# Reviewing a minibinder against a Bacteroidota four-helix bundle protein

The surface covered by the binder was a long, largely helical patch on a four-helix bundle protein from Bacteroidota. It combined a stretch of the target's C-terminal helix, a neighbouring helix and loop, and a few residues near the N-terminus. The 93-residue minibinder lay across it mainly through its own helix 1, with helix 4 alongside and a little contact from helix 2.

Target sequence: MKQVFDLEERMANYSALVLSFCDSIQKTYAGSTIANQLTRSGISVALNYAEAQSAESRKDFVHKMKISLKESRESYMCLRIISKSSLQKSDEMLLNLLKETNELISILVKSIETAKRNLENGNK

Starting binder sequence: EDRALRRQRIFDTLAPAIIVDAGKRGEPVTAADLQELLDELDLPAPEARRIRRLIIQAGRAYLDGDEERADRFEDQAREVIVDASERELAALQ

This is the structural model for those sequences.
């Protein structure tokens, strides 16, 4: 599967899967609390990534991508918390989300590092 | 809009994704992996060929665990993009 051809679509699909997963979380106080947090952070990954694609400067691009990374890391922690709790049994969707979130984090880190090297060196 | 800025956003978005994804598969980056990136950069054929070679080399370095060498190849590819975009602008004046 060649996900690198359309990373924006990959991000949107990721956020959609987060929404589906959150709908499956037990509707307890704790479950509703973490589902709300994960929903917000998981959607924000794609939204900030998309805003970065229209950035007006290289600094703005890095800023927007860092927000997407921050939201990805928050989403990853929420998923890990759910995995360690009794709110959801480990299943294929949770495992797939953990894997995909980690992959998106790696991509975002590399993209930010690439962009920053030239910015910090005074290159445009 | 600045074409160099647009091209750099495209490069910074797609090249890292291609390199990281191939690395996670334990595979080298291929010419096929790069088709969308090169199409979106919309550069002349000599520059596109040089960028392709450099990113394939970056992918190999990344797969070998040599991130510093991978970074150098990536930076060289970015320089091709910037230089080509500057030449393009100069030709319009």
């Amino acid at each position: 599967m060649k996900q690198v051809f359309d990373l924006e679509e990959r991000m949107a699909n990721y956020s959609a899967l987060v929404l589906s997963f959150c709908d499956s979380i037990q509707k307890t106080y704790a479950g509703s609390t973490i589902a709300n947090q994960l929903t917000r952070s998981g959607i924000s990954v794609a939204l900030n990534y998309a805003e970065a694609q229209s950035a007006e400067s290289r600094k703005d691009f890095v800023h927007k991508m860092k927000i997407s990374l921050k939201e990805s890391r928050e989403s990853y922690m929420c998923l890990r918390i759910i995995s360690k709790s009794s709110l959801q049994k480990s299943d294929e969707m949770l495992l797939n989300l953990l894997k995909e979130t980690n992959e998106l984090i790696s991509i975002l880190v590399k993209s930010i590092e690439t962009a920053k090297r030239n910015l910090e060196n005074g290159n445009k | 809009e600045d074409r160099a800025l647009r091209r750099q956003r495209i490069f910074d978005t797609l090249a890292p994704a291609i390199i990281v994804d191939a690395g996670k598969r334990g595979e080298p980056v291929t010419a096929a992996d790069l088709q969308e990136l090169l199409d979106e950069l919309d550069l002349p054929a000599p520059e596109a060929r040089r960028i392709r070679r450099l990113i394939i080399q970056a992918g190999r370095a990344y797969l070998d665990g040599d991130e510093e060498r991978a970074d150098r190849f990536e930076d060289q590819a970015r320089e091709v993009i910037v230089d080509a975009s500057e030449r393009e602008l100069a030709a319009l004046q």

All structures and changes in binding described here came from computational prediction, with no laboratory measurement. Each round mutated the best design so far, called the reference, and was compared with it.

## The edge around the target's Glu103 and Ser106

Round 1 changed binder lysine 24 to tyrosine, and predicted binding was stronger. The lysine, in helix 1, had rested against the target's Glu103. The tyrosine kept that contact and also packed on and hydrogen-bonded to Ser106, suggesting that this edge suited a broad side chain with a polar tip. Further along, binder Thr13 gained a backbone hydrogen bond to the target's Ser111. This design became the reference.

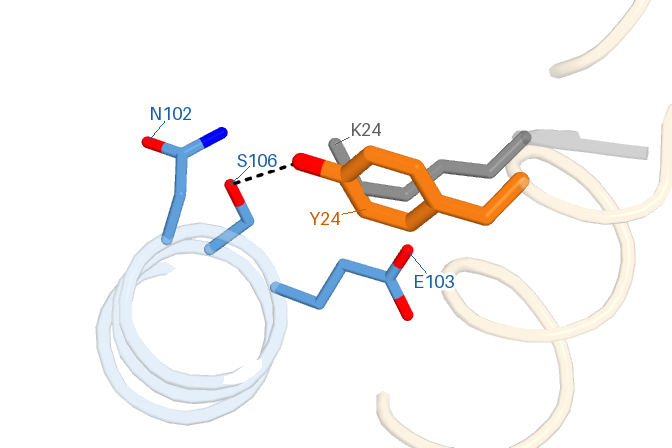
Lysine 24 to tyrosine, with the old side chain in gray, the new one in orange and the target's Asn102, Glu103 and Ser106 in blue. In every panel, a dashed line is a polar contact in that particular model; the description keeps to bonds found in a majority of the models.

Round 2 combined leucine 5 to alanine, tyrosine 24 to arginine and arginine 78 to serine, and was predicted to bind worse. Binder Ala5 lost the leucine's contact with the target's Ser57. Arg24 reproduced the tyrosine's contacts, while Ser78 hydrogen-bonded to the target's Asn118 in place of packing on it. Lost packing may have mattered, but no single mutation could be blamed. The reference stayed.

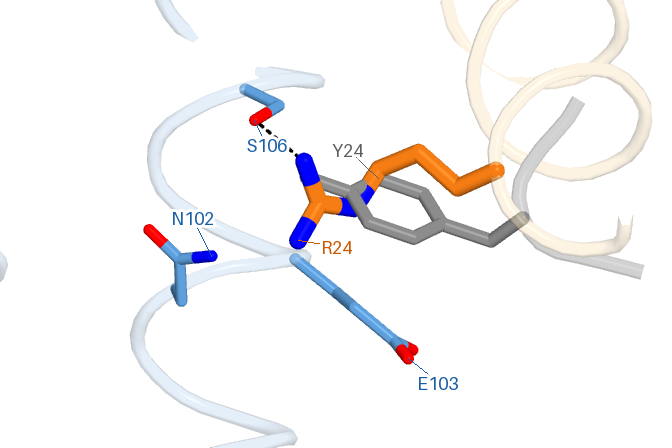
Tyrosine 24 to arginine, beside the target's Asn102, Glu103 and Ser106.

In round 3, arginine 9 to serine, valine 20 to tyrosine and tyrosine 24 to asparagine together gave far lower predicted affinity. Binder Arg9 had packed on the target's Gln53 and Phe61 and hydrogen-bonded to the backbone of Gln53 and Ala55; serine kept only the Phe61 contact. Asn24 made no lasting contact, whereas Tyr20 touched the same target residues as the valine had. The two shortened side chains were plausible culprits, and all three mutations were dropped.

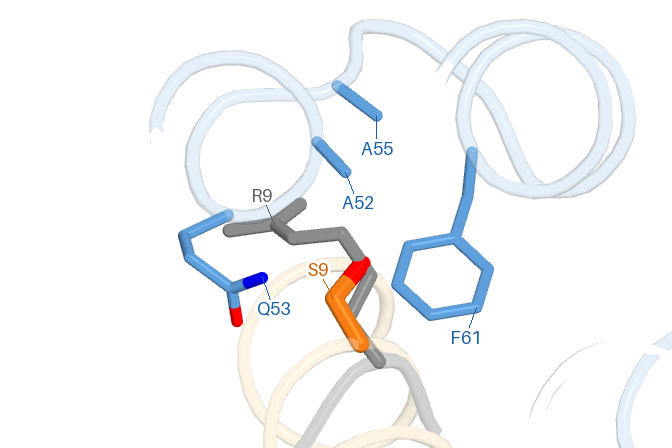
Arginine 9 to serine, with the target's Ala52, Gln53, Ala55 and Phe61.

## Helix 2 and the middle of helix 1

Round 4, leucine 34 to valine, left predicted binding about the same. Neither side chain at this helix 2 position was in regular contact with the target, which probably explained the indifference. A few contacts shifted elsewhere, and the leucine was retained.

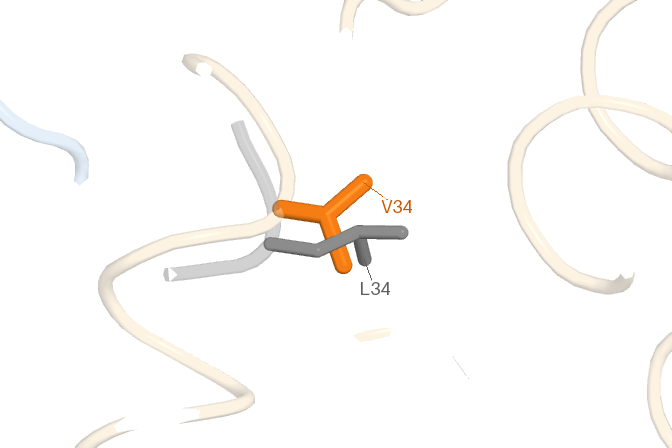
Leucine 34 to valine, with no target residue near enough to be drawn.

Round 5 changed alanine 17 to isoleucine, and the design scored far below the reference in the prediction. The alanine had sat against the target's Phe5 and Ile107, but with isoleucine the binder could not be placed reliably. The likely reading was that a methyl group already filled the room between these hydrophobic surfaces and a branched side chain forced them apart. Alanine stayed.

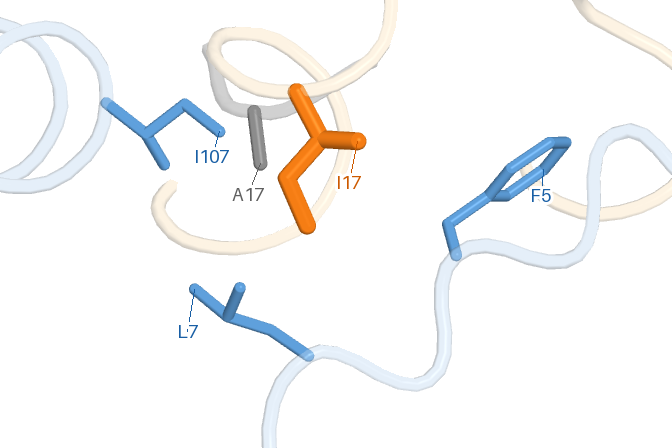
Alanine 17 to isoleucine, with the target's Phe5, Leu7 and Ile107.

Proline 16 to tyrosine, in round 6, was predicted to destabilize the complex severely. The compact proline ring had nestled against the target's Lys110, Ser111 and Thr114, and the variant had no dependable binding arrangement. The helices may have approached too closely here for an aromatic ring, or proline may have given helix 1 a useful shape. The proline was kept.

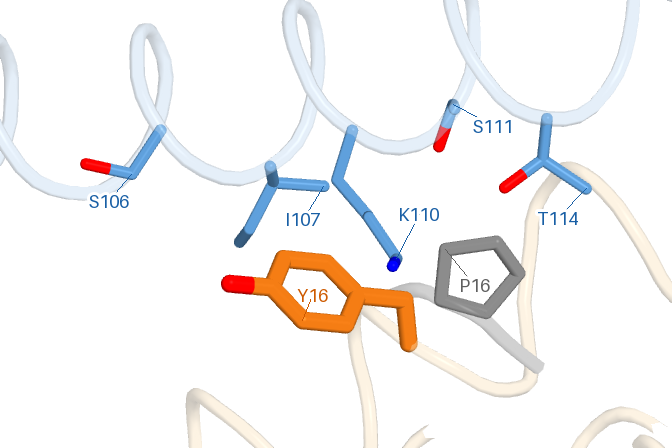
Proline 16 to tyrosine, with the target's Ser106, Ile107, Lys110, Ser111 and Thr114.

Round 7 brought together arginine 9 to glycine, valine 20 to isoleucine and arginine 78 to tyrosine, and predicted binding was weaker. Binder Gly9 only grazed the target, without the arginine's hydrogen bonds. Ile20 kept the target's Ile107 and Lys110 but lost Ser106, while Tyr78 lay against Asn118 and Asn123. The variant was set aside. Both designs lacking Arg9 had now fallen behind, which pointed to its importance without isolating it.

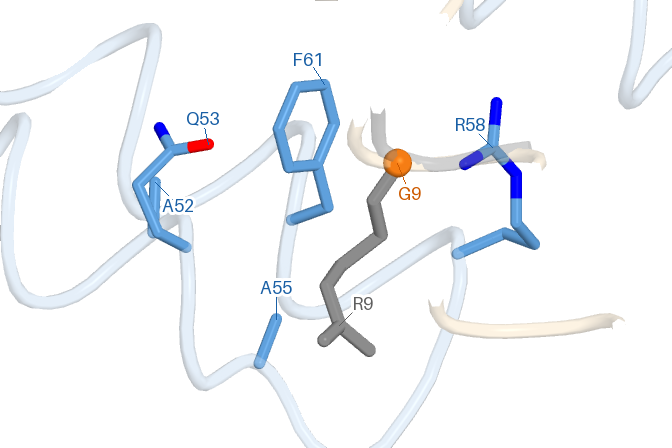
Arginine 9 to glycine, with the target's Ala52, Gln53, Ala55, Arg58 and Phe61.

Isoleucine 18 to tyrosine, in round 8, made no appreciable difference to predicted affinity. Both side chains packed on the target's Phe5. Unlike its neighbours at 16 and 17, this binder position appeared to have room for a larger residue, but the ring found no additional partner and was not adopted.

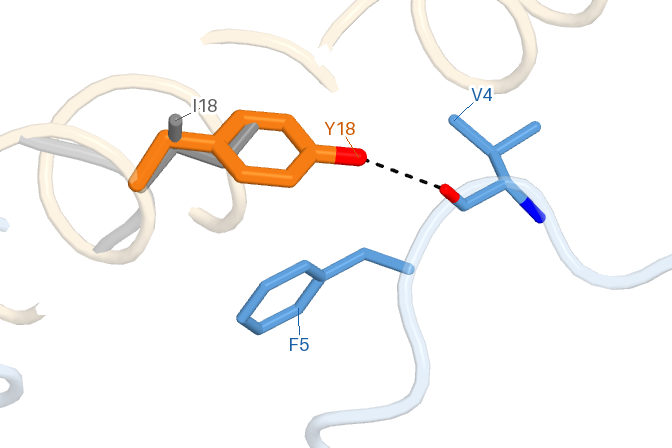
Isoleucine 18 to tyrosine, next to the target's Val4 and Phe5.

## The acidic side chains of helices 4 and 2

Round 9 changed aspartate 71 to leucine, and the binder was predicted to bind far worse. From helix 4, the aspartate had formed salt bridges with the target's Lys110 and Arg117. Leucine could not pair with those charges, and the binder was modelled in a different pose, with Leu71 against the target's Gln3. The charge pairing therefore seemed to help fix the binder's orientation, and Asp71 remained.

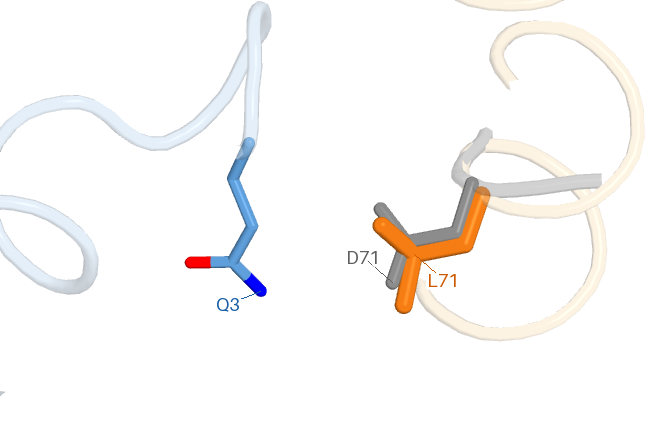
Aspartate 71 to leucine near the target's Gln3, with the old binder laid onto the new pose.

With aspartate 75 to phenylalanine in round 10, predicted affinity was lower. The binder gave up a salt bridge to the target's Arg117 for a ring that merely brushed Asn118 and Asn121. This polar patch apparently offered too little packing to repay the lost charge, and the mutation was discarded.

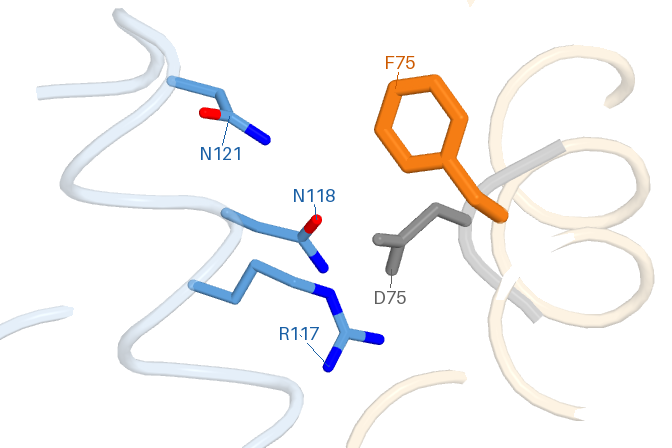
Aspartate 75 to phenylalanine, with the target's Arg117, Asn118 and Asn121.

Round 11, glutamate 36 to tyrosine, was predicted to bind about as well as the reference. Both side chains made only glancing contact with the target's Val4. This helix 2 acid, which had no salt bridge to lose, seemed peripheral to the interface. The reference was unchanged.

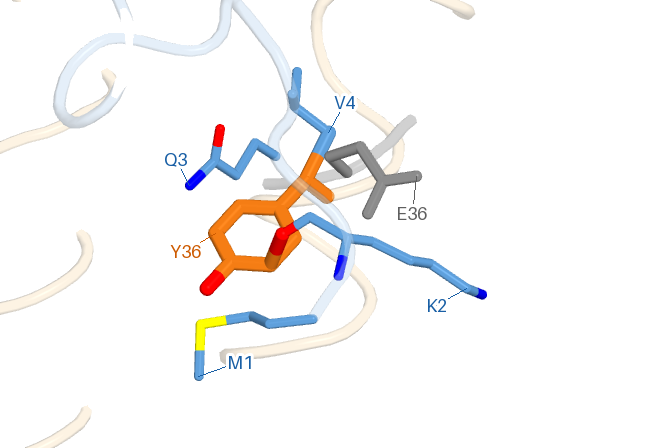
Glutamate 36 to tyrosine, near the target's Met1, Lys2, Gln3 and Val4.

## From the target's Arg58 loop region along helix 1

Round 12 combined glutamine 8 to aspartate, threonine 13 to valine and arginine 78 to valine, which weakened predicted binding. Binder Asp8 turned a hydrogen bond with the target's Arg58 into a salt bridge, and Val78 kept the Asn118 contact while removing a positive charge near Arg58. Val13 still packed on Tyr49 and added Phe61, but lacked the hydroxyl that had bonded to Gln53. That loss may have outweighed the better charge matching, though the effects could not be separated. None of the three was kept.

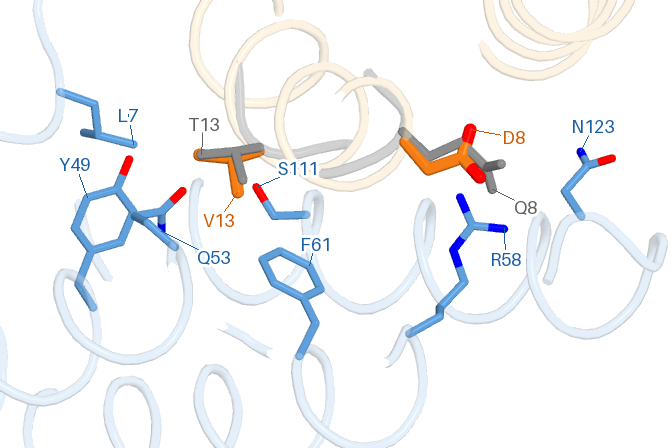
Threonine 13 to valine and glutamine 8 to aspartate, with the target's Leu7, Tyr49, Gln53, Arg58, Phe61, Ser111 and Asn123.

In round 13, leucine 5 to phenylalanine, glutamine 8 to glutamate and arginine 78 to methionine together raised predicted affinity. Where the leucine had touched only the target's Ser57, the binder's new ring spread over Ala55, Glu56, Ser57 and Arg58. Glu8 formed a salt bridge with Arg58, and Met78 packed on Asn118 without the arginine's like charge. Binder Arg9 did lose its hydrogen bond to the Ala55 backbone.

Round 12 had made similar charge changes without a gain, so the wider loop coverage or the intact Thr13 may have made the difference. The credit belonged to the set, and all three mutations entered the new reference.

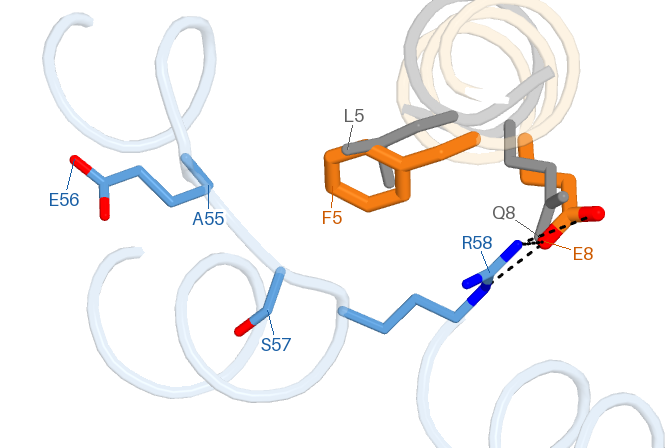
Leucine 5 to phenylalanine and glutamine 8 to glutamate, with the target's Ala55, Glu56, Ser57 and Arg58.

Round 14 changed tyrosine 24 to proline, and predicted binding was far weaker. The tyrosine had packed on the target's Glu103 and Ser106 and hydrogen-bonded to the latter; the variant yielded no trustworthy complex. Proline could not supply that side-chain bond and, lacking a backbone amide hydrogen, may also have distorted this end of helix 1. Tyr24 was retained.

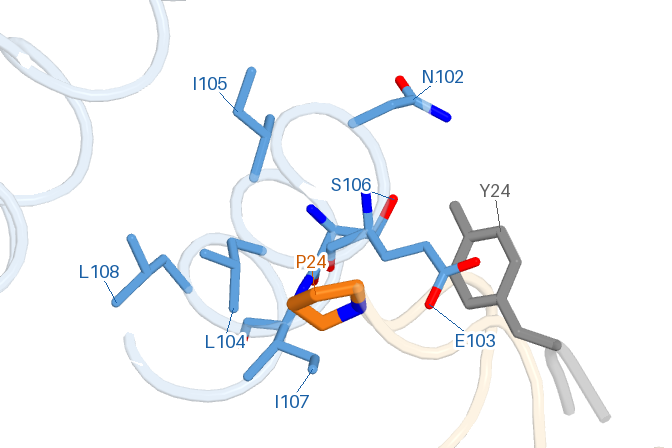
Tyrosine 24 to proline, with the variant laid onto the earlier design's pose beside the target's Asn102 through Leu108.

Phenylalanine 5 to methionine, leucine 14 to glutamine and isoleucine 18 to valine, in round 15, were predicted to destabilize the complex greatly. No convincing placement emerged, so new contacts could not be read. The set removed the binder's ring from the target's Ala55 to Arg58 stretch, put a polar group where Leu14 had skimmed the target's Phe5 and Leu7, and shortened another contact with that same phenylalanine. Any of these, or a disturbance of the binder's fold, could have contributed. The reference stood.

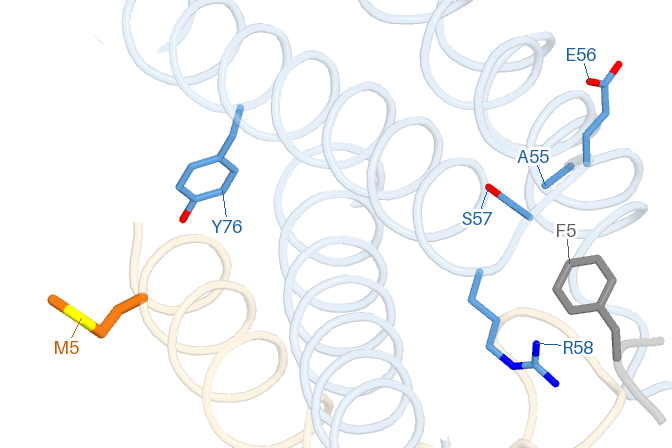
Phenylalanine 5 to methionine, with the variant laid onto the earlier design's pose near the target's Ala55, Glu56, Ser57, Arg58 and Tyr76.

## Around the target's Ala115 and Arg117

Round 16 changed aspartate 12 to alanine, and the design was predicted to bind better. Alanine kept the packing on the target's Phe61 and Ala115 and the backbone hydrogen bond to Ser111, but gave up the Thr114 contact and a hydrogen bond to Asn118. Binder Glu8 picked up a bond to Asn118, and Ile19 and Tyr62 settled against the target's Lys110. A small, helix-favoring side chain probably suited this hydrophobic spot better than a carboxylate, which is costly to shield from water. This became the reference.

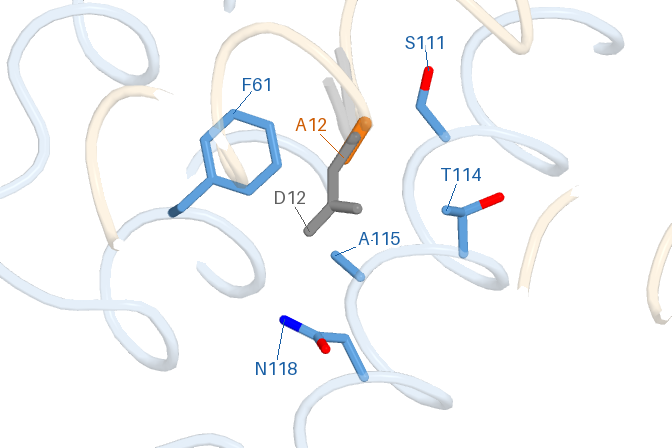
Aspartate 12 to alanine, with the target's Phe61, Ser111, Thr114, Ala115 and Asn118.

Aspartate 75 to glutamate, in round 17, lowered predicted affinity. Both acids packed against the target's Arg117 and formed a salt bridge with it, so the contacts did not explain the decline. Asp75 was kept.

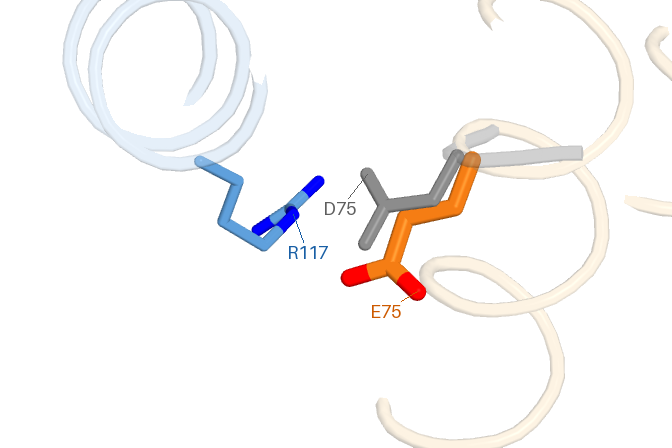
Aspartate 75 to glutamate, beside the target's Arg117.

## The assembled interface

The best design was the reference from round 16. It differed from the start by leucine 5 to phenylalanine, glutamine 8 to glutamate, aspartate 12 to alanine, lysine 24 to tyrosine and arginine 78 to methionine. Its predicted binding was far stronger than the starting binder's, and its interface was modelled with confidence.

Final binder sequence: EDRAFRRERIFATLAPAIIVDAGYRGEPVTAADLQELLDELDLPAPEARRIRRLIIQAGRAYLDGDEERADRFEDQAMEVIVDASERELAALQ

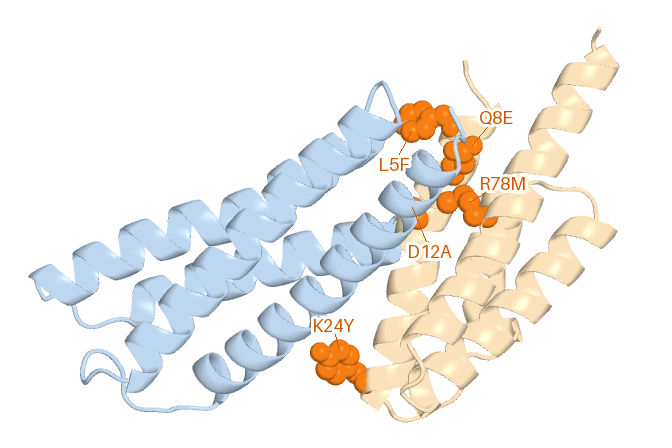
The whole final complex, with the target in pale blue, the binder in pale orange and side chains that differ from the start as orange spheres.

The predictions favored a helix 1 with compact side chains in the middle and larger ones at either end. Binder Ala12 suited the target's Phe61 and Ala115, while Pro16 and Ala17 lay close against the stretch from Ile107 to Ser111. At one end, binder Tyr24 offered packing and hydrogen bonds around the target's Asn102, Glu103 and Ser106. At the other, the favored set was an aromatic residue at binder position 5 over the target's loop, Glu8 paired with the target's Arg58, and a neutral Met78 from helix 4. Binder Arg9 and Thr13, both hydrogen-bonded to the target's Gln53, looked worth preserving, although like that set they were tested only in combinations.

On helix 4, the predictions favored acids facing the target's Lys110 and Arg117: Asp71, the untested Glu74, and aspartate rather than glutamate at 75. Binder positions 18, 34 and 36 tolerated the substitutions tried, with no predicted gain. The changes to avoid were bulk at binder positions 16 and 17, proline at 24, hydrophobic replacements for Asp71 or Asp75, and probably a charge at 12 or a short side chain at 9.